Researcher: How does the starting design, an 80-residue minibinder, sit on its target, the ribonuclease P protein component from Eubacteriales?

Target: MNSSETLKLNKDFKRLYYRGKCAVSHTVVIYVQKNRTGRNRIGLTCGKAVGKAFLRNRAKRLMRESYRTLSPDIKKGYDIVIIARSAIREKKCGDVLKDLRFAMGKLDMLL

Starting design: QNEMDLMVEIYDELDKLRKEEGGKLSVEEAVKLIKKIIKESGASKSILEFVADNAARNFSKYSPDVKLVRRLKQAIEDLQ

Computed backbone of the complex, before any changes:
């Protein structure tokens, strides 16, 4: 069952940047904010220092896979943005998953 | 996009500084580094205000030193 929806609009990303709660880890930055839908909506993006298309696509894949693995343990009803940092270029999915779990824990987002 | 790119660059550079300082973050060196990054960016006033506010929120949550957060926020605003 698909329990997550994609954030699509730039205004939704900016709302989280300005009003959301934030946690920073080595490979990713996470913003979260309670929404009214009862479901999670996920946005993925990269900082400029991640690089060009290939590296940015790889970073998004790593974050998407890590989120998918962790999502059963994540509270529902939140908008979430995950932003890759430059260190992600040298990391693997397991490393990103560890950082994502750490950051979600700091935000009280784990069940 | 430009404001988030600047914020991520700041996080990355502060991590490098913290690593070079043996896991500690000197307030004075951090402020100096952030001022340099912001000045070289040529960012507009509205982007600088976003950066200052975001830094204050993020550092206060993940830093034991509230004074560092106040110093960084003030230093960013003084660049106006």
């Amino acid at each position: 069952m698909n329990s997550s929806e994609t954030l699509k609009l730039n205004k939704d990303f900016k709302r989280l940047y300005y009003r959301g709660k934030c946690a920073v880890s080595h490979t990713v930055v996470i913003y979260v904010q309670k929404n009214r839908t009862g479901r999670n909506r996920i946005g993925l993006t990269c900082g400029k220092a991640v690089g060009k298309a290939f590296l940015r696509n790889r970073a998004k894949r790593l974050m998407r896979e890590s989120y998918r693995t962790l999502s059963p343990d994540i509270k529902k009803g939140y908008d979430i943005v995950i932003i890759a940092r430059s260190a992600i270029r040298e990391k693997k999915c397991g490393d990103v998953l560890k950082d994502l779990r750490f950051a979600m824990g700091k935000l009280d987002m784990l069940l | 996009q430009n404001e988030m790119d600047l914020m991520v660059e700041i996080y990355d550079e502060l991590d490098k500084l913290r690593k070079e300082e043996g896991g500690k973050l000197s307030v004075e060196e951090a402020v100096k580094l952030i001022k340099k990054i912001i000045k070289e960016s040529g960012a507009s006033k509205s982007i600088l205000e976003f950066v200052a506010d975001n830094a204050a929120r993020n550092f206060s949550k993940y830093s034991p030193d509230v004074k560092l957060v106040r110093r960084l926020k003030q230093a960013i605003e003084d660049l106006q």

Modeller: The structures and binding effects here are all computed, so treat them as plausible estimates rather than measurements. On the binder's first helix, Met4 lies against target Tyr17 and Ile83, Asp5 meets target Lys48, and Val8, Tyr11, Asp12 and Asp15 surround target Arg85. On its third helix, Phe50 rests on target Tyr17 and Tyr18, followed by contacts from Asn54, Arg57, Asn58 and Tyr62. This design is the reference until a candidate outranks it.

Researcher: What happens with Glu3 to Ile in the binder's first helix and Tyr62 to Arg in its third?

Modeller: The candidate ranks lower. Glu3 only grazes target Lys14 and Tyr18, whereas Tyr62 hydrogen-bonds to the target's Cys22 backbone and lies against its Cys22, Ala23 and Lys106. Arginine might be repelled by that lysine, but the new placement is uncertain.

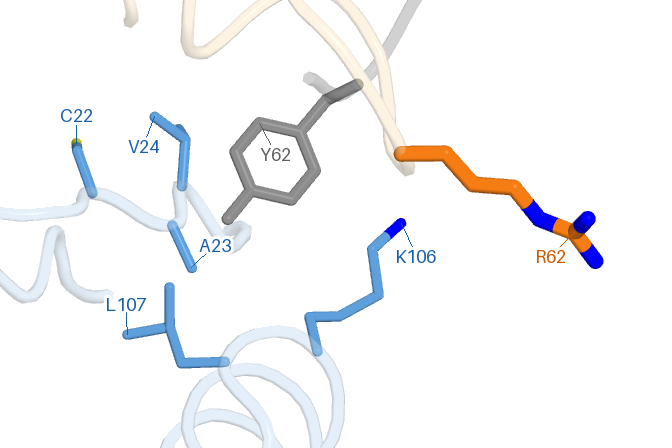
Tyr62 to Arg is overlaid on the reference pose, old side chain gray and new orange, with target residues including Cys22, Ala23 and Lys106 in blue. These views use one predicted model apiece and draw its polar contacts as dashes; only those that persist from model to model count as bonds in the text.

Researcher: And Val8 to Ile with Tyr62 to Phe?

Modeller: They come out about level, so the reference stays. Val8 touches target Arg85, while the larger isoleucine reaches target Val29 and Ile83. Phe62 keeps none of the tyrosine's steady contacts, and binder Asp12 loses its hydrogen bond to target Ser86. Gains and losses may cancel.

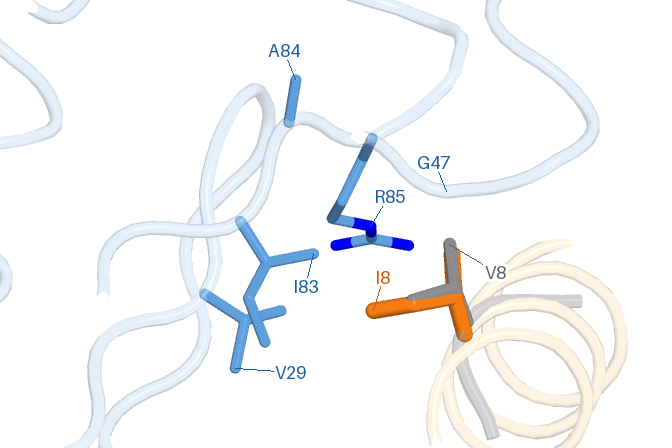
Val8 to Ile is shown beside target Val29, Ile83 and Arg85.

Researcher: What about Glu3 to Arg, Tyr11 to Phe and Asn54 to Glu?

Modeller: The calculation disfavors them. In the reference, Tyr11 covers target Val24 and Val29, and Asn54 hydrogen-bonds to target Tyr31. The new contacts are unresolved. Phenylalanine keeps the ring, so the new charges, including arginine near target Lys14, are plausible suspects.

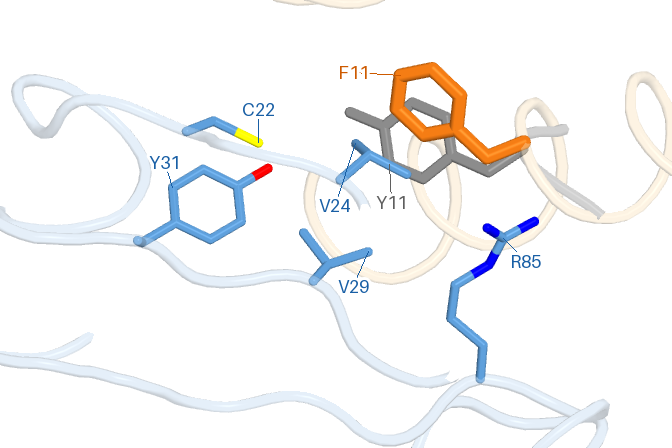
Tyr11 to Phe appears with target Val24, Val29 and Arg85.

Researcher: How do Met4 to Ser and Asp12 to Glu fare, both in the first helix?

Modeller: The modelled interaction gets weaker, with no reliable placement. Serine is probably too small and polar to replace methionine against target Tyr17 and Ile83. Glutamate keeps the charge of Asp12, but its length may disturb the bonds to target Arg85 and Ser86.

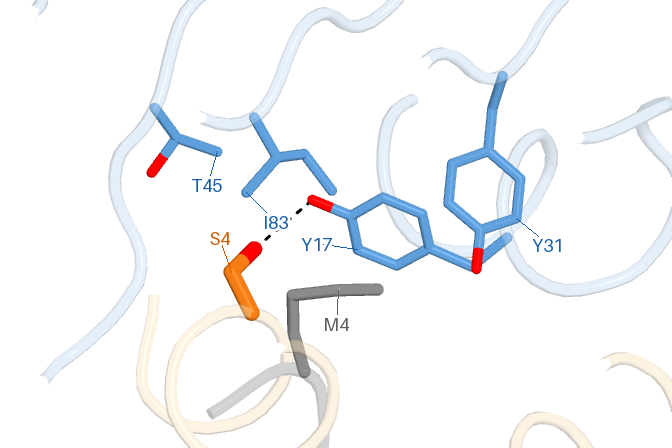
Met4 to Ser is drawn with target Tyr17, Tyr31 and Ile83.

Researcher: Along that helix, what of Val8 to Ser with Asp15 to Glu?

Modeller: This pair falls far behind in the prediction. Both original residues meet target Arg85, Val8 by packing and Asp15 through a salt bridge. Removing nonpolar surface while lengthening the acid could spoil that fit, though the resulting arrangement is unclear.

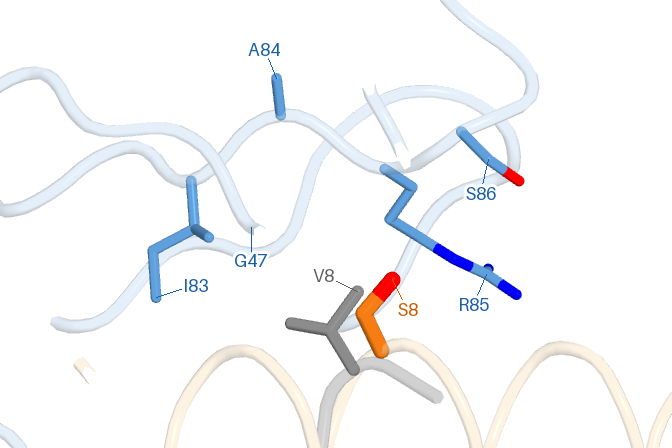
Val8 to Ser is shown near target Ile83, Ala84 and Arg85.

Researcher: In the third helix, what do Asn54 to Trp and Tyr62 to Phe do?

Modeller: They rank lower. The original hydrogen bonds go to target Tyr31 and the target's Cys22 backbone, and no dependable pose shows what replaces them. Since Phe62 also appears in the level candidate, crowding by tryptophan seems the likelier cause.

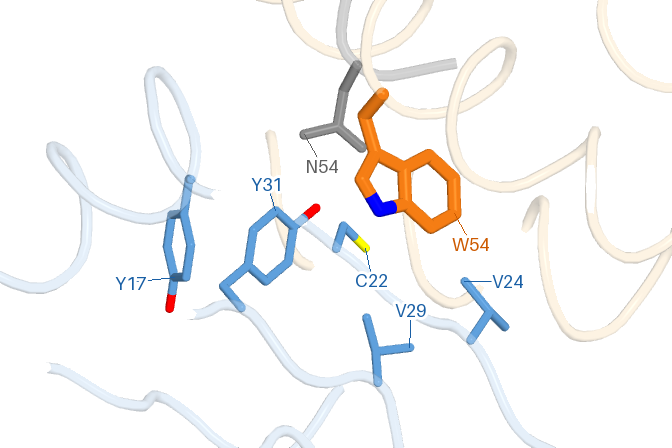
Asn54 to Trp is overlaid on the reference pose near target Tyr17, Cys22 and Tyr31.

Researcher: Take Gln1 to Glu at the binder's tip, with Asp15 to Asn and Lys61 to Met.

Modeller: That set comes out behind in the prediction. Gln1 originally hydrogen-bonds to target Asn10, and Lys61 just brushes target Lys21 and Cys22. Neutral asparagine cannot keep the salt bridge from Asp15 to target Arg85, a possible explanation, although the new geometry is unsettled.

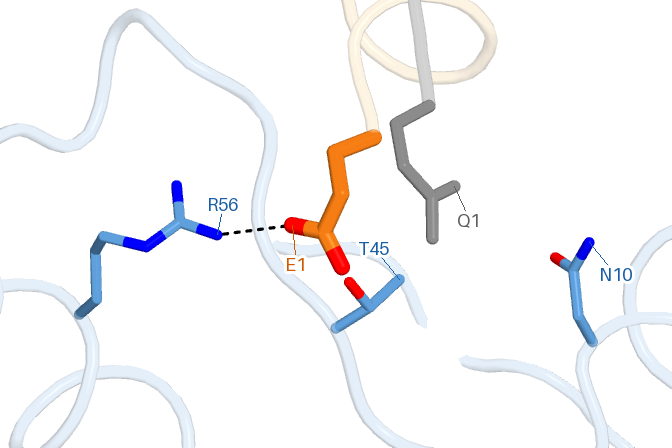
Gln1 to Glu appears with target Asn10, Thr45 and Arg56.

Researcher: What about Phe50 to Glu and Arg57 to His?

Modeller: The calculation disfavors the pair and cannot place it with confidence. Phe50 lies against target Tyr17 and Tyr18, an aromatic patch that probably suits a carboxylate poorly. Histidine may also be too short for the hydrogen bonds Arg57 makes to the target backbone at Tyr17 and Gly20.

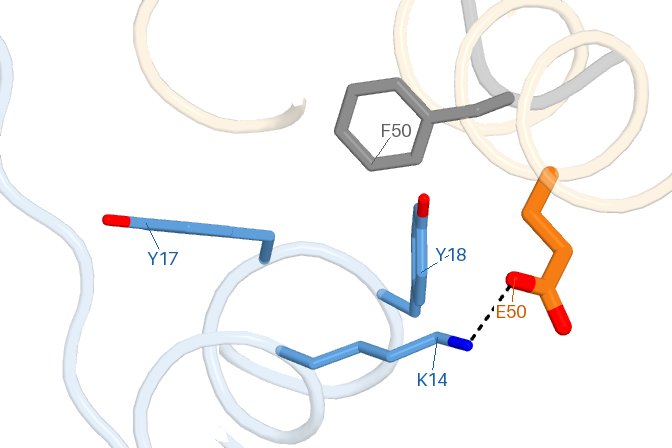
Phe50 to Glu is drawn beside target Lys14, Tyr17 and Tyr18.

Researcher: And Glu3 to Tyr with Tyr11 to Lys?

Modeller: The modelled interaction weakens. Glu3 is peripheral, but Tyr11 covers target Val24 and Val29 and bonds through its backbone to target Arg85. The new contacts are uncertain; plausibly, lysine covers the valines poorly and brings unwelcome positive charge toward that arginine.

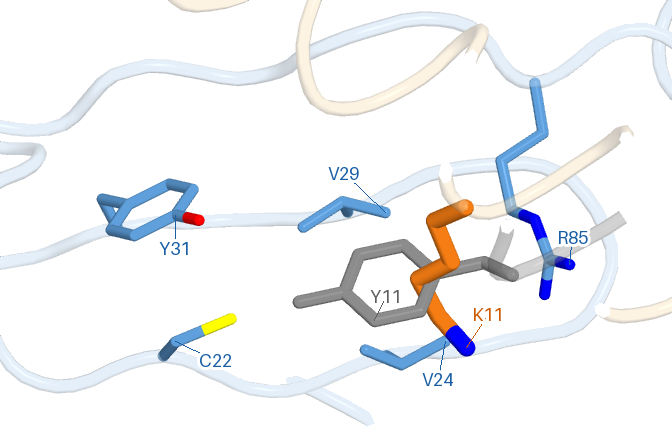
Tyr11 to Lys is shown among target Val24, Val29 and Arg85.

Researcher: How does Glu3 to Asp with Phe50 to Ser compare?

Modeller: It ranks below the reference, without a trustworthy pose. Position 3 stays acidic, while position 50 again loses the ring that meets target Tyr17 and Tyr18. That suggests the ring matters, though neither edit is isolated.

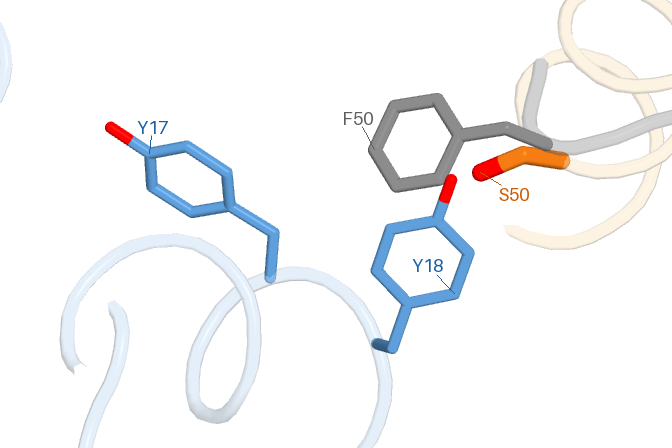
Phe50 to Ser is overlaid on the reference pose beside target Tyr17 and Tyr18.

Researcher: What happens with Val8 to Ile and Asn54 to Gln?

Modeller: The candidate comes out ahead in the prediction and becomes the reference. Ile8 keeps valine's contact with target Arg85 and adds target Ile83. Gln54 retains the hydrogen bond to target Tyr31, leans on that residue and also bonds to the target's Tyr17 backbone. One extra carbon apiece seems to extend their reach while preserving their chemistry.

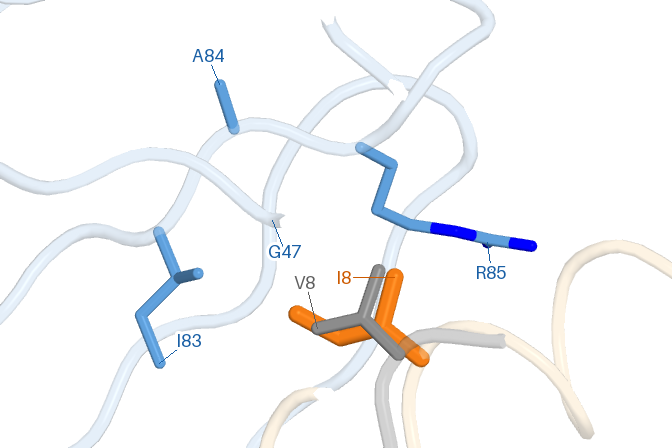
Val8 to Ile appears with target Gly47, Ile83 and Arg85.

Researcher: From there, what about Asp12 to Asn and Lys61 to Ile?

Modeller: They rank far lower. In this reference, Asp12 forms a salt bridge with target Arg85 and a hydrogen bond with target Ser86, while Lys61 bonds to the target's Cys22 backbone. Losing either the acid or the amine could matter, and the candidate's position is unresolved.

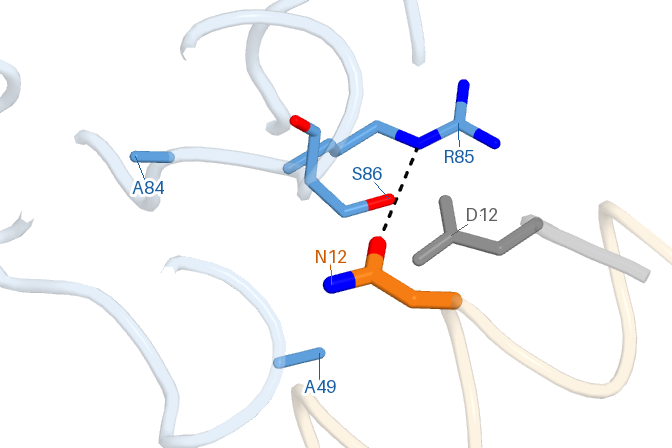
Asp12 to Asn is drawn near target Ala49, Arg85 and Ser86.

Researcher: And Asp12 to Leu with Tyr62 to His?

Modeller: The calculation strongly disfavors them. Leucine can make neither of aspartate's side-chain bonds, and histidine replaces a tyrosine now resting on target Val24. No clear pose emerges, but two large setbacks that remove the charge at position 12 suggest it is important.

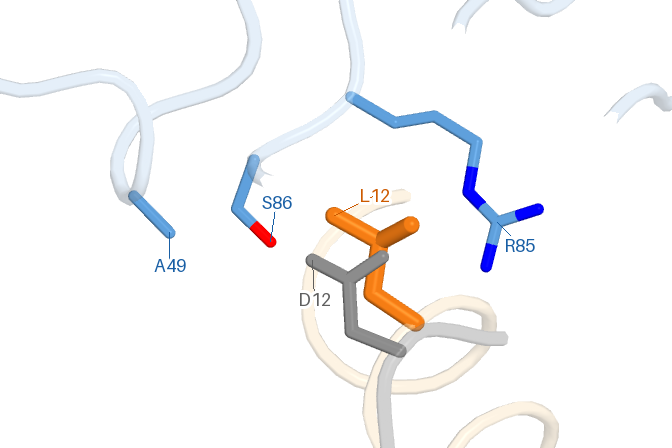
Asp12 to Leu is overlaid on the reference pose by target Ala49, Arg85 and Ser86.

Researcher: Consider Glu3 to Ala, Tyr11 to Arg and Phe50 to Tyr.

Modeller: The modelled interaction gets much weaker, and the placement is doubtful. Glu3 now has a salt bridge to target Lys14 and a hydrogen bond to target Tyr18, both impossible for alanine's side chain. Arg11 may repel target Arg85, and the added hydroxyl at position 50 might crowd the target's tyrosines.

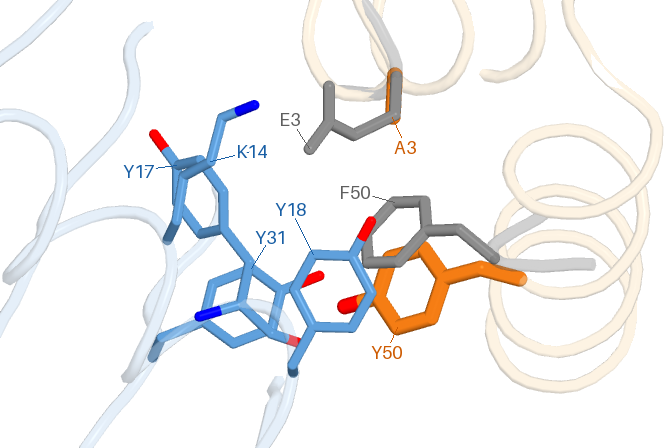
Phe50 to Tyr and Glu3 to Ala are overlaid on the reference pose near target Lys14, Tyr17 and Tyr18.

Researcher: What of Met7 to Leu in the first helix, Arg57 to Lys in the third and Ser63 to Asn in the following loop?

Modeller: The calculation favors them, and all three enter the reference. The contacts don't readily explain why. Leu7 only skims target Tyr31, where methionine had no steady partner, and position 63 stays unengaged. Binder Asn58 gains contact with target Val24, but positions 54 and 57 lose their hydrogen bonds to the target backbone.

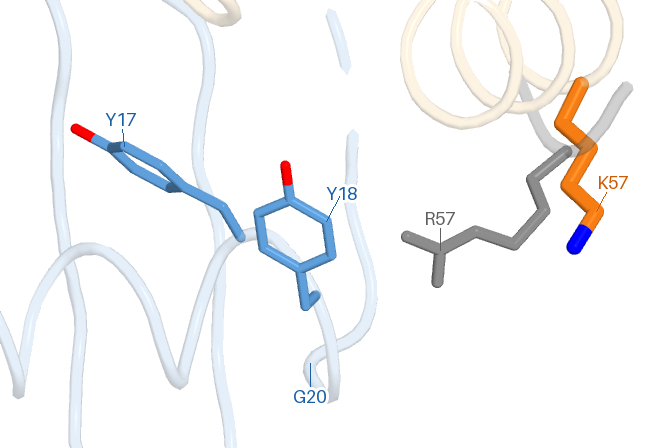
Arg57 to Lys is shown with target Tyr17, Tyr18 and Gly20.

Researcher: At the end of the third helix, how do Lys61 to Phe and Tyr62 to Phe fare?

Modeller: They rank higher and are carried forward. Neither old residue holds a lasting contact in the preceding reference. Phe61 now settles against target Val24, Ser25 and Phe102, Phe62 lightly touches target Arg85, and binder Ile8 adds target Val29. A ring covering that largely nonpolar patch from position 61 is a likely benefit, though the edits come together.

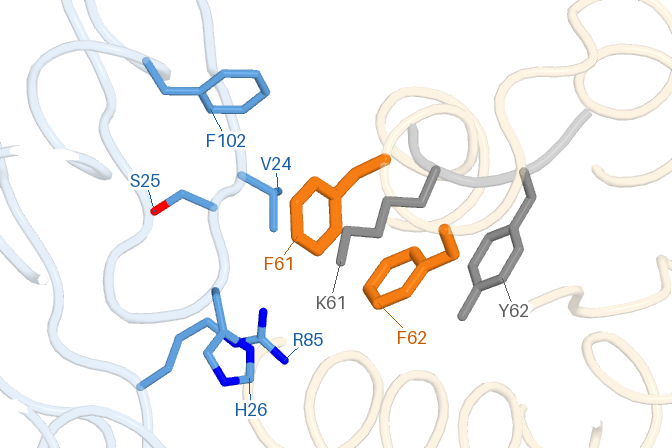
Lys61 to Phe and Tyr62 to Phe appear with target Val24, Ser25, Arg85 and Phe102.

Researcher: What about Glu28 to Lys in the second helix and Asp53 to Phe in the third?

Modeller: This candidate comes out far behind in the prediction. Neither position steadily contacts the target before or after, so the contacts offer no explanation. Removing two acids might make the binder less suited to a target rich in lysine and arginine.

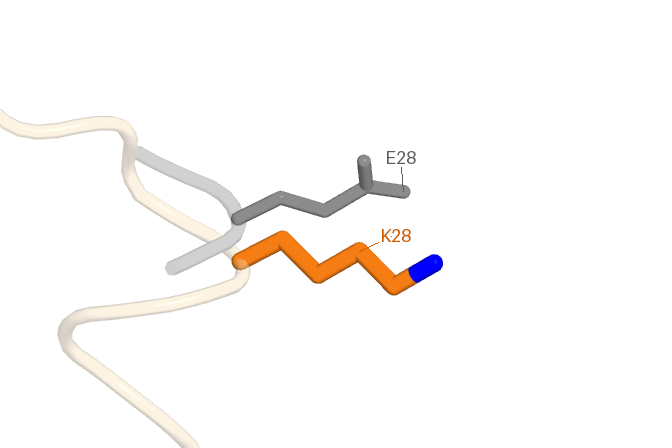
Glu28 to Lys is shown with no target residue close enough to draw.

Researcher: And Ile47 to Thr with Asp53 to Phe, both in the third helix?

Modeller: The pair ranks far lower. Position 47 stays out of contact, and the previously unengaged position 53 now grazes target Tyr18. Binder residues 54, 57 and 58 regain contacts, but Glu3 loses its packing against target Lys14 and its bond to target Tyr18, while Phe61 leaves target Phe102. Phe53, shared with the previous candidate, is a suspect but never appears alone.

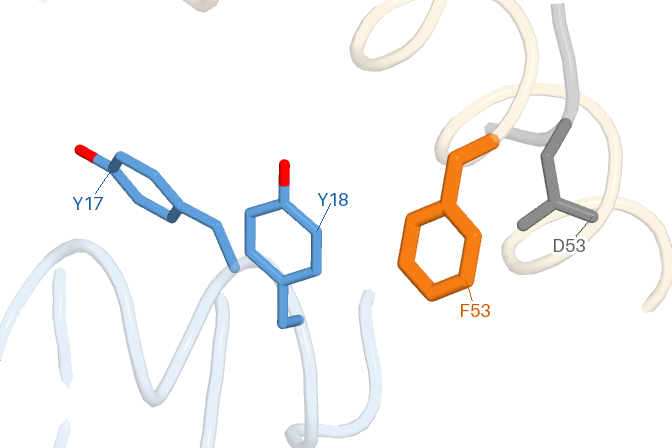
Asp53 to Phe is drawn beside target Tyr17 and Tyr18.

Researcher: Which design ranks best overall?

Modeller: The one combining Met7 to Leu, Val8 to Ile, Asn54 to Gln, Arg57 to Lys, Lys61 to Phe, Tyr62 to Phe and Ser63 to Asn. It ranks far above the start, with a confidently predicted interface.

Final design: QNEMDLLIEIYDELDKLRKEEGGKLSVEEAVKLIKKIIKESGASKSILEFVADQAAKNFSFFNPDVKLVRRLKQAIEDLQ

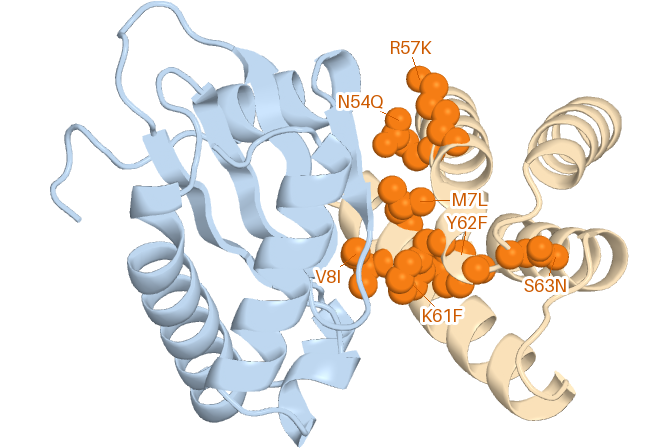
The whole final complex shows the target in pale blue and the binder in pale orange, with side chains that differ from the start as orange spheres.

Researcher: So what does this target want from a binder?

Modeller: The predictions favor a nonpolar core edged with acids, although grouped edits leave individual contributions uncertain. On the binder's first helix, that means sizeable side chains in Met4, Ile8 and Tyr11, covering the target around Val29 and Ile83. Short acids at binder positions 12 and 15 pair with target Arg85, while Glu3 and Asp5 meet target Lys14 and Lys48.

On the third helix, they favor Phe50 against target Tyr17 and Tyr18, a neutral amide in Gln54 at target Tyr31, and Phe61 over target Val24 and Phe102. They disfavor candidates that neutralize or lengthen the acids at binder positions 12 and 15, put serine at 4, 8 or 50, place positive charge at 11, introduce glutamate at 50 or 54, or add a bulky ring at 53 or 54.